# Nanobody mutations against a bacterial nucleotidyltransferase

The target is a bacterial nucleotidyltransferase, possibly one domain of it: MSIKEIKDKLAKYFSTRPEIKVGYIFGSKAKGEKNRLSDIDVAILIDEKKATKNLSYRYKAKVLTELMGILRTQKVDLVILNESPLFLCFRVIRDGLILYSKDEIKRIRFEVKIMSRYLDRKFYYDRHVNLSLATIAKEGIL

The starting nanobody, numbered sequentially along its chain: DVQLVESGGGLVQPGGSLRLSCAASESIANINFLAWYRQGPGEQRELVAVILSGGPTFYADSVKGRFTISRDNAKNMVYLLMSNLRPEDTAVYYCNRFSHDPWGQGTQVTVSS

Predicted structure:
């Protein structure tokens, strides 16, 4: 299944769920890498106000099951960005492909928040590593 | 893969201005993060500025208020407007995505009287 087919199917699905505001695909599939074992990594940003009524352990399982059905594979991972660790959120917004957005203001505010927090931690880490004489051998991640 | 080619560097006096350009080989409309980095003599490469597809920008403290990053998706261009340049801004400047792609050759900026 091509990235275009995945995008089209997922965009239709996201449009039917009012709580889903932004959808991403990320990981190896988002970069067009061919790997027979790679999962389809899907990330969603949901409306937190609406999510308090819908967000439960069953919600994530339901969405994941529906994604598996739509994509006709069990090799699907789902990330809910609202509750994900900073580094995972940063990787999604940096490397991911935006599949769907019904609220561009919410998307931009989220991405700015994640970028700001990541940069604050990156500058803090670099300062401490330099002061402790640790080697920073690989640049360009940020 | 999108290739990014930097240009517009040169020799400039302290307090001067310079605009760097970055031409993309393909559309940048779907690239969320575009950035300028620089590497001074004997230094590690450092992030200078970032622009997101939605318009928000971020700057290193050392250039905040003096540099402006912009993007023109219709022309597939990224720019860095540098003003009030200082000798410590002397570096090779690189345009890149927030990805693990290879770096271009960069463009040299030299600030000297």
């Amino acid at each position: 299944m091509s990235i275009k087919e995945i995008k089209d199917k997922l965009a239709k699905y996201f449009s039917t769920r009012p709580e889903i505001k932004v959808g991403y695909i990320f990981g190896s599939k988002a970069k067009g890498e061919k790997n027979r074992l790679s999962d389809i990594d899907v990330a969603i940003l949901i409306d937190e106000k609406k999510a308090t009524k819908n967000l439960s352990y069953r919600y994530k399982a339901k969405v994941l099951t529906e994604l598996m059905g739509i994509l006709r594979t069990q090799k699907v991972d789902l990330v809910i960005l609202n509750e994900s660790p900073l580094f995972l959120c940063f990787r999604v917004i940096r490397d991911g492909l935006i599949l769907y957005s019904k609220d561009e203001i919410k998307r931009i505010r989220f991405e700015v928040k994640i970028m700001s927090r990541y940069l604050d931690r990156k500058f803090y880490y670099d300062r401490h590593v330099n002061l402790s004489l640790a080697t920073i051998a690989k640049e360009g991640i940020l | 893969d999108v290739q990014l080619v930097e240009s517009g560097g040169g020799l400039v006096q302290p307090g001067g201005s310079l605009r760097l350009s970055c031409a993309a080989s393909e559309s940048i409309a779907n690239i969320n993060f575009l950035a300028w980095y620089r590497q001074g003599p004997g230094e590690q490469r450092e992030l200078v500025a970032v622009i997101l597809s939605g318009g928000p920008t971020f700057y290193a403290d050392s250039v905040k208020g003096r540099f402006t990053i912009s993007r023109d998706n219709a022309k597939n261009m990224v720019y860095l407007l540098m003003s009030n340049l200082r000798p410590e801004d002397t570096a090779v400047y690189y345009c890149n995505r927030f990805s693990h792609d290879p770096w271009g050759q960069g463009t040299q900026v030299t600030v000297s009287s």

All structures and outcomes here are computed predictions, and none has been confirmed by experiment.

## The CDR loops and the target's helices

Trial 1 makes G54P/F98I in the starting binder, our initial reference. G54 in CDR2 grazes target I108, and F98 in CDR3 rests against target R94. The modelled interface is plausibly far less stable afterward, with no reliable pose. Proline may strain the loop, or the aromatic ring may be missed, but the pair cannot separate these explanations.

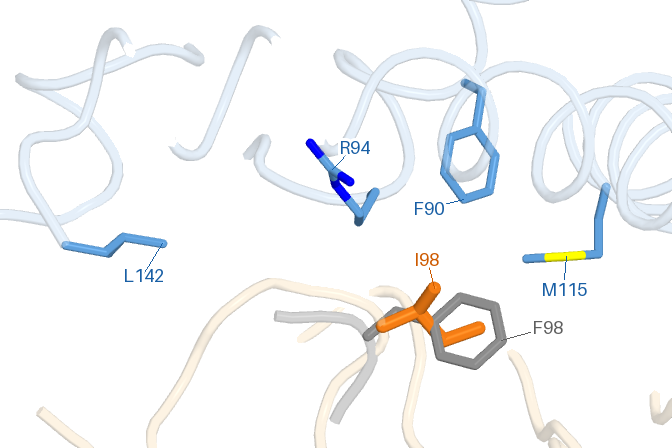
F98I near target F90, R94 and M115, with the old side chain gray, the new one orange and target residues blue. These views use one predicted model apiece and draw its polar contacts as dashes; the discussion ignores those that don't recur across predictions.

Trial 2 makes G54S alone, at the glycine that grazes target I108. The change seems to help predicted binding and becomes the reference. The binder shifts, and S54 packs against I108 while binder P56 loses that contact. A small side chain probably fills space that glycine left empty.

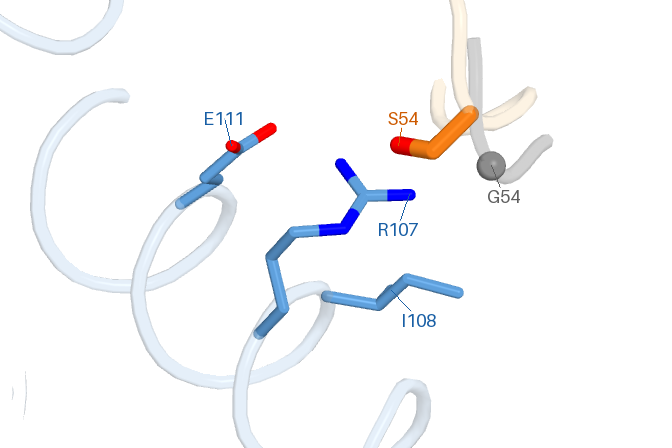
G54S beside target R107, I108 and E111.

Trial 3 makes F33H/F98I. Both phenylalanines touch target F90, R94 and M115, and F33, in CDR1, also reaches I93. This form is predicted to grip less tightly and is dropped. In a shifted pose, H33 keeps only R94 and M115, while I98 trades R94 for Y118. A polar histidine may suit this largely hydrophobic patch poorly, though either mutation could be responsible.

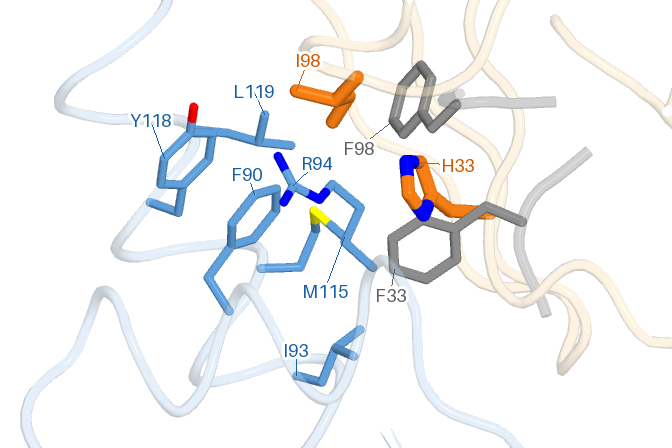
F33H/F98I among target F90, I93, R94, M115 and Y118.

Trial 4 makes P56A, where the CDR2 proline lies against target V112. The predicted interface is plausibly less stable, so proline stays. Alanine only brushes V112, and a new contact between binder A60 and target F123 does not compensate. The ring likely supplies both nonpolar surface and loop rigidity.

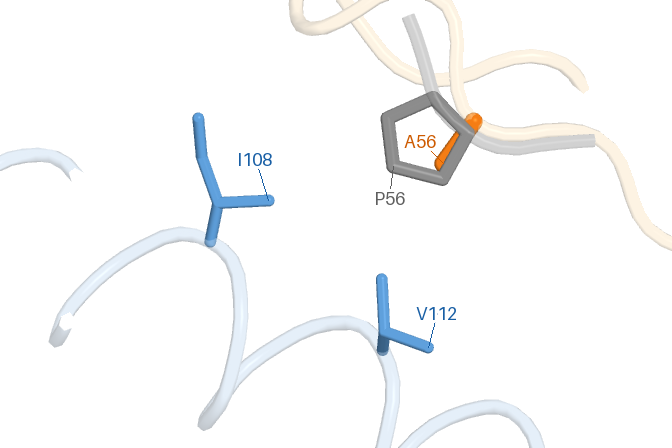
P56A beside target I108 and V112.

Trial 5 makes N30L/F58V. Binder N30 touches L97 on a target strand, while F58 spans the helical target residues V112, M115, S116 and L119. The change seems to hurt predicted binding severely, and the reference stands. No dependable pose emerges. Valine may be too short to cover that surface, although N30L could contribute.

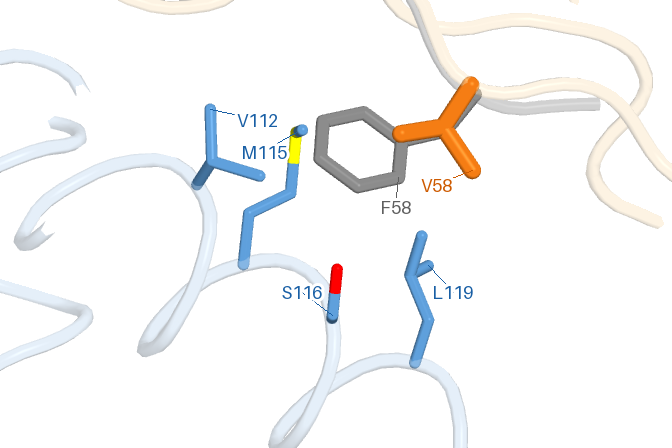
F58V with target V112, M115, S116 and L119.

## The binder's contacts from target F90 to L119

Trial 6 makes S54K/F98Y, replacing the serine on target I108 and the ring on target F90, R94 and M115. This form is expected to hold the target less tightly and is set aside. The pose moves: K54 only skims target E104, R107 and I108, and Y98 meets target K31 and D95 instead of phenylalanine's partners. The added hydroxyl may fit the original site badly, or the long lysine may displace the binder.

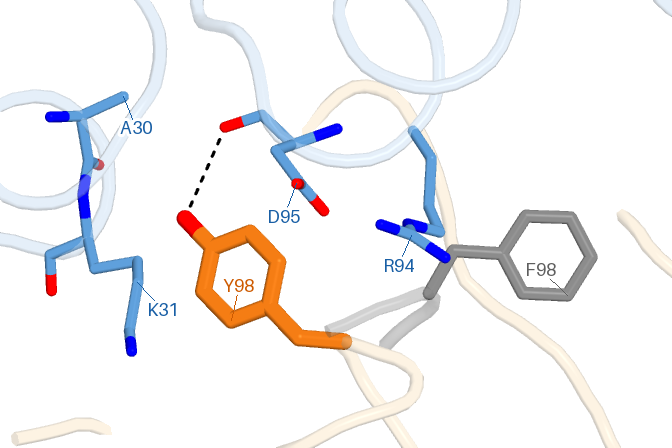
F98Y with target K31, R94 and D95, the old binder overlaid on the new pose.

Trial 7 makes F58D/F98L. F58 covers target V112, M115, S116 and L119, and F98 contacts target F90, R94 and M115. The computed interface is plausibly much less stable, and neither mutation is kept. The binder has no convincing placement. Burying aspartate's charge against nonpolar side chains is probably costly, but both rings are lost at once.

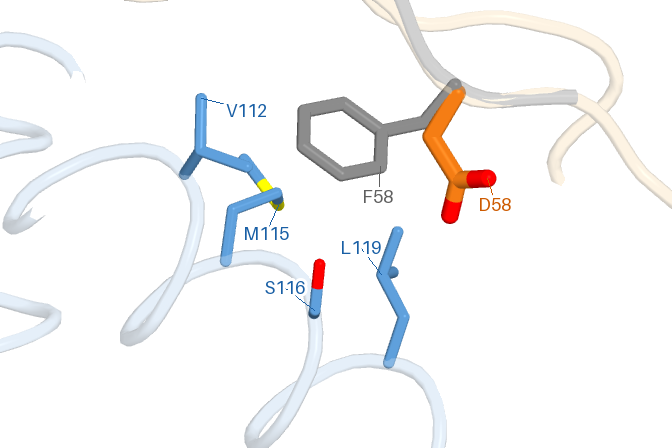
F58D near target V112, M115, S116 and L119, overlaid on the reference pose.

Trial 8 makes N30Q, lengthening the amide that touches target L97. The change seems to do essentially nothing to predicted binding, so N30 remains. Glutamine makes only glancing contact with L97, which suggests that this contact contributes little.

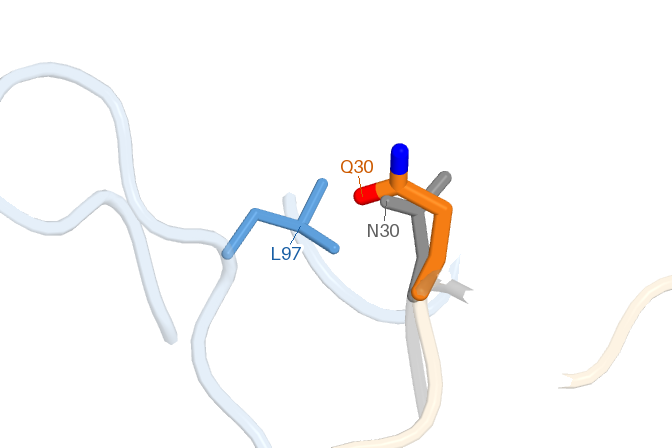
N30Q beside target L97.

## CDR1, CDR3 and the surface around target R94

Trial 9 makes F33M/S53R. F33 packs against target F90, I93, R94 and M115, whereas S53 in CDR2 has no consistent partner. This form is predicted to grip more tightly and becomes the reference. M33 keeps the same neighbors, and R53 still lacks a consistent one. Binder N32 gains packing on R94 and hydrogen bonds to the backbone of target R94 and G96, while binder L52 leaves target E111. Flexible methionine may let CDR1 settle closer, but neither mutation can be credited alone.

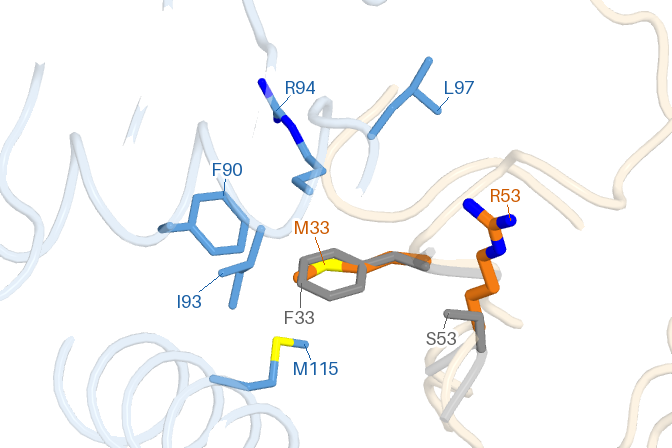
F33M/S53R with target F90, I93, R94, L97 and M115.

Trial 10 makes F58G/F98W. In this reference, F58 lies on target V112, M115 and L119, and F98 on target F90, M115, Y118 and L119. The modelled interface is plausibly far less stable, so the pair is discarded. No trustworthy pose is found. Glycine likely leaves a gap, and tryptophan may crowd its site.

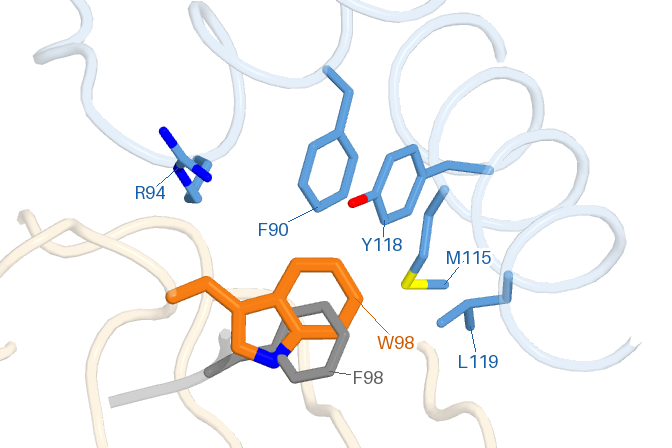
F98W among target F90, R94, M115, Y118 and L119.

Trial 11 makes N30Q in the current reference, where N30 still touches target L97. The change again seems to leave predicted binding about the same and is not carried forward. Q30 has no persistent target contact, supporting a peripheral role for this position.

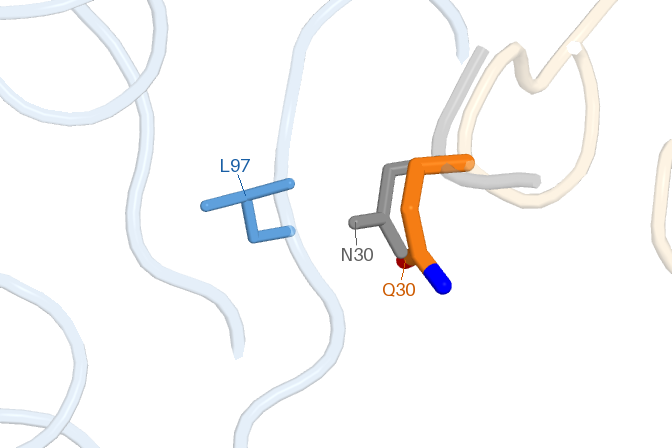
N30Q near target L97.

Trial 12 makes F58N/F98V. Both rings touch target M115 and L119, with F58 also on V112 and F98 on F90 and Y118. This form is predicted to grip less tightly, and the reference holds. In a shifted pose, N58 loses V112 but hydrogen-bonds to target S116, V98 touches only F90 and R94, and binder N32 loses its bonds to R94 and G96. The new hydrogen bond probably cannot repay those losses.

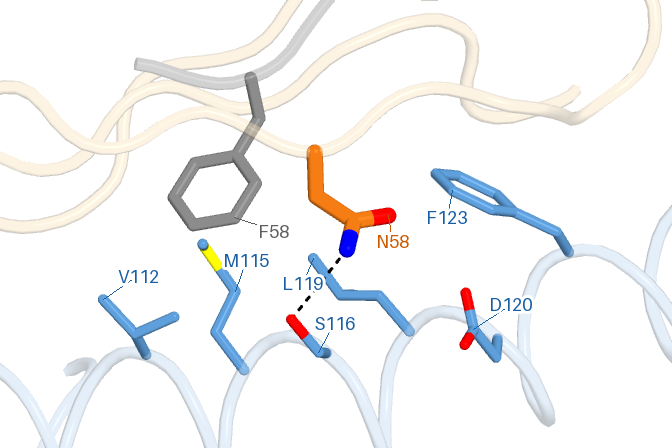
F58N with target V112, M115, S116 and L119.

Trial 13 makes N32H/F98H. Binder N32 hydrogen-bonds to the backbone of target I93, R94 and G96 and packs on R94, while F98 sits against target F90, M115, Y118 and L119. The predicted interface is plausibly much less stable, and both mutations are dropped. The complex has no reliable arrangement. Histidine may fail to reproduce the amide's bonding geometry at 32, be too polar at 98, or both.

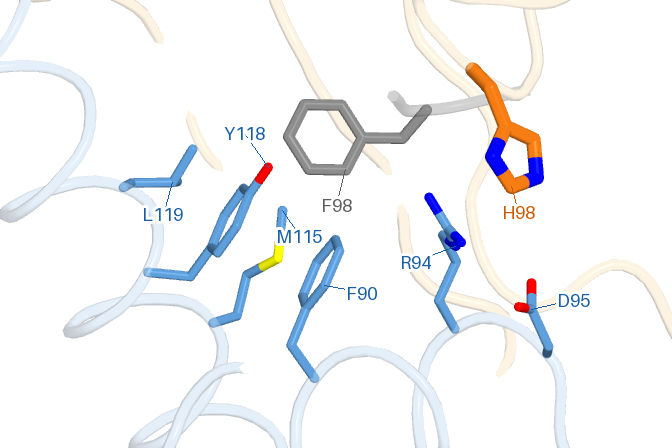
F98H near target F90, M115, Y118 and L119, overlaid on the reference pose.

Trial 14 makes M33L/S99E. M33 contacts target F90, I93, R94 and M115, and S99 in CDR3 packs against R94 and hydrogen-bonds to it. The change seems to help predicted binding, making this the reference. L33 keeps all those partners except I93. E99 forms a salt bridge with R94 and both packs on and hydrogen-bonds to target Y118. Binder N32 exchanges its R94 and G96 contacts for a hydrogen bond to target E111, and binder L52 returns to E111. Glutamate's charge and reach offer a likely explanation, though leucine's share is unknown.

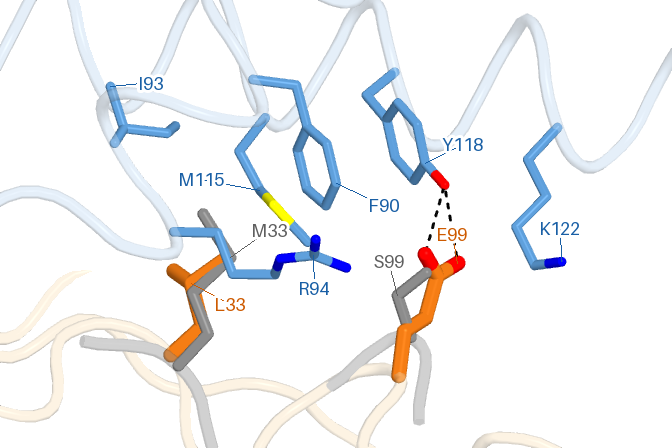
M33L/S99E among target F90, I93, R94, M115 and Y118.

Trial 15 makes F58L alone, replacing the ring that spans target V112, M115, S116 and L119. This form is predicted to grip far less tightly, so F58 stays. No credible pose remains. Since leucine is also hydrophobic, the ring's size and flat shape probably matter. The contacts do not explain why F58N/F98V suffered less.

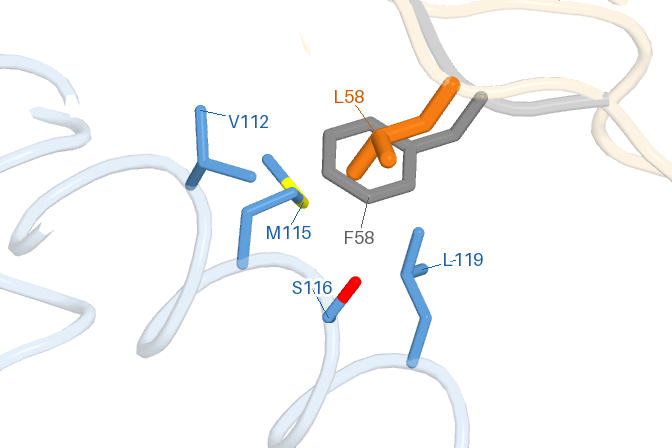
F58L with target V112, M115, S116 and L119.

## The interface as a whole

The best design comes from trial 14 and carries F33L/S53R/G54S/S99E relative to the start. Its predicted binding is far better than the starting nanobody's, and its interface is modelled with confidence.

Its sequence: DVQLVESGGGLVQPGGSLRLSCAASESIANINLLAWYRQGPGEQRELVAVILRSGPTFYADSVKGRFTISRDNAKNMVYLLMSNLRPEDTAVYYCNRFEHDPWGQGTQVTVSS

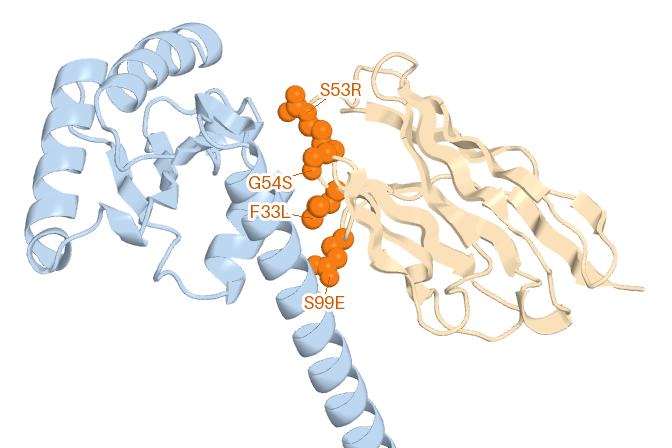
The final complex, with the target pale blue, the binder pale orange and side chains that differ from the start as orange spheres.

The predictions favor hydrophobic coverage of the helical surface around target M115. Phenylalanine at binder 58 has the clearest support, covering target V112, M115, S116 and L119. Phenylalanine is also favored at 98, against target F90, M115, Y118 and L119, although its replacements were only tested alongside other mutations. Binder 33 accommodates nonpolar leucine or methionine against target F90, R94 and M115.

Around that core, the predictions favor a small serine at binder 54 against target I108 and proline at 56 against target V112. The best design also places glutamate at 99, pairing with target R94 and Y118, and asparagine at 32, bonding to target E111 and the I93 backbone. Binder 30 tolerates either amide, and R53 has no demonstrated role.

The predictions argue against shrinking the side chain at 56 or 58 and, less certainly because the mutations were paired, against replacing F98, using histidine at 32 or 33, or placing proline or lysine at 54.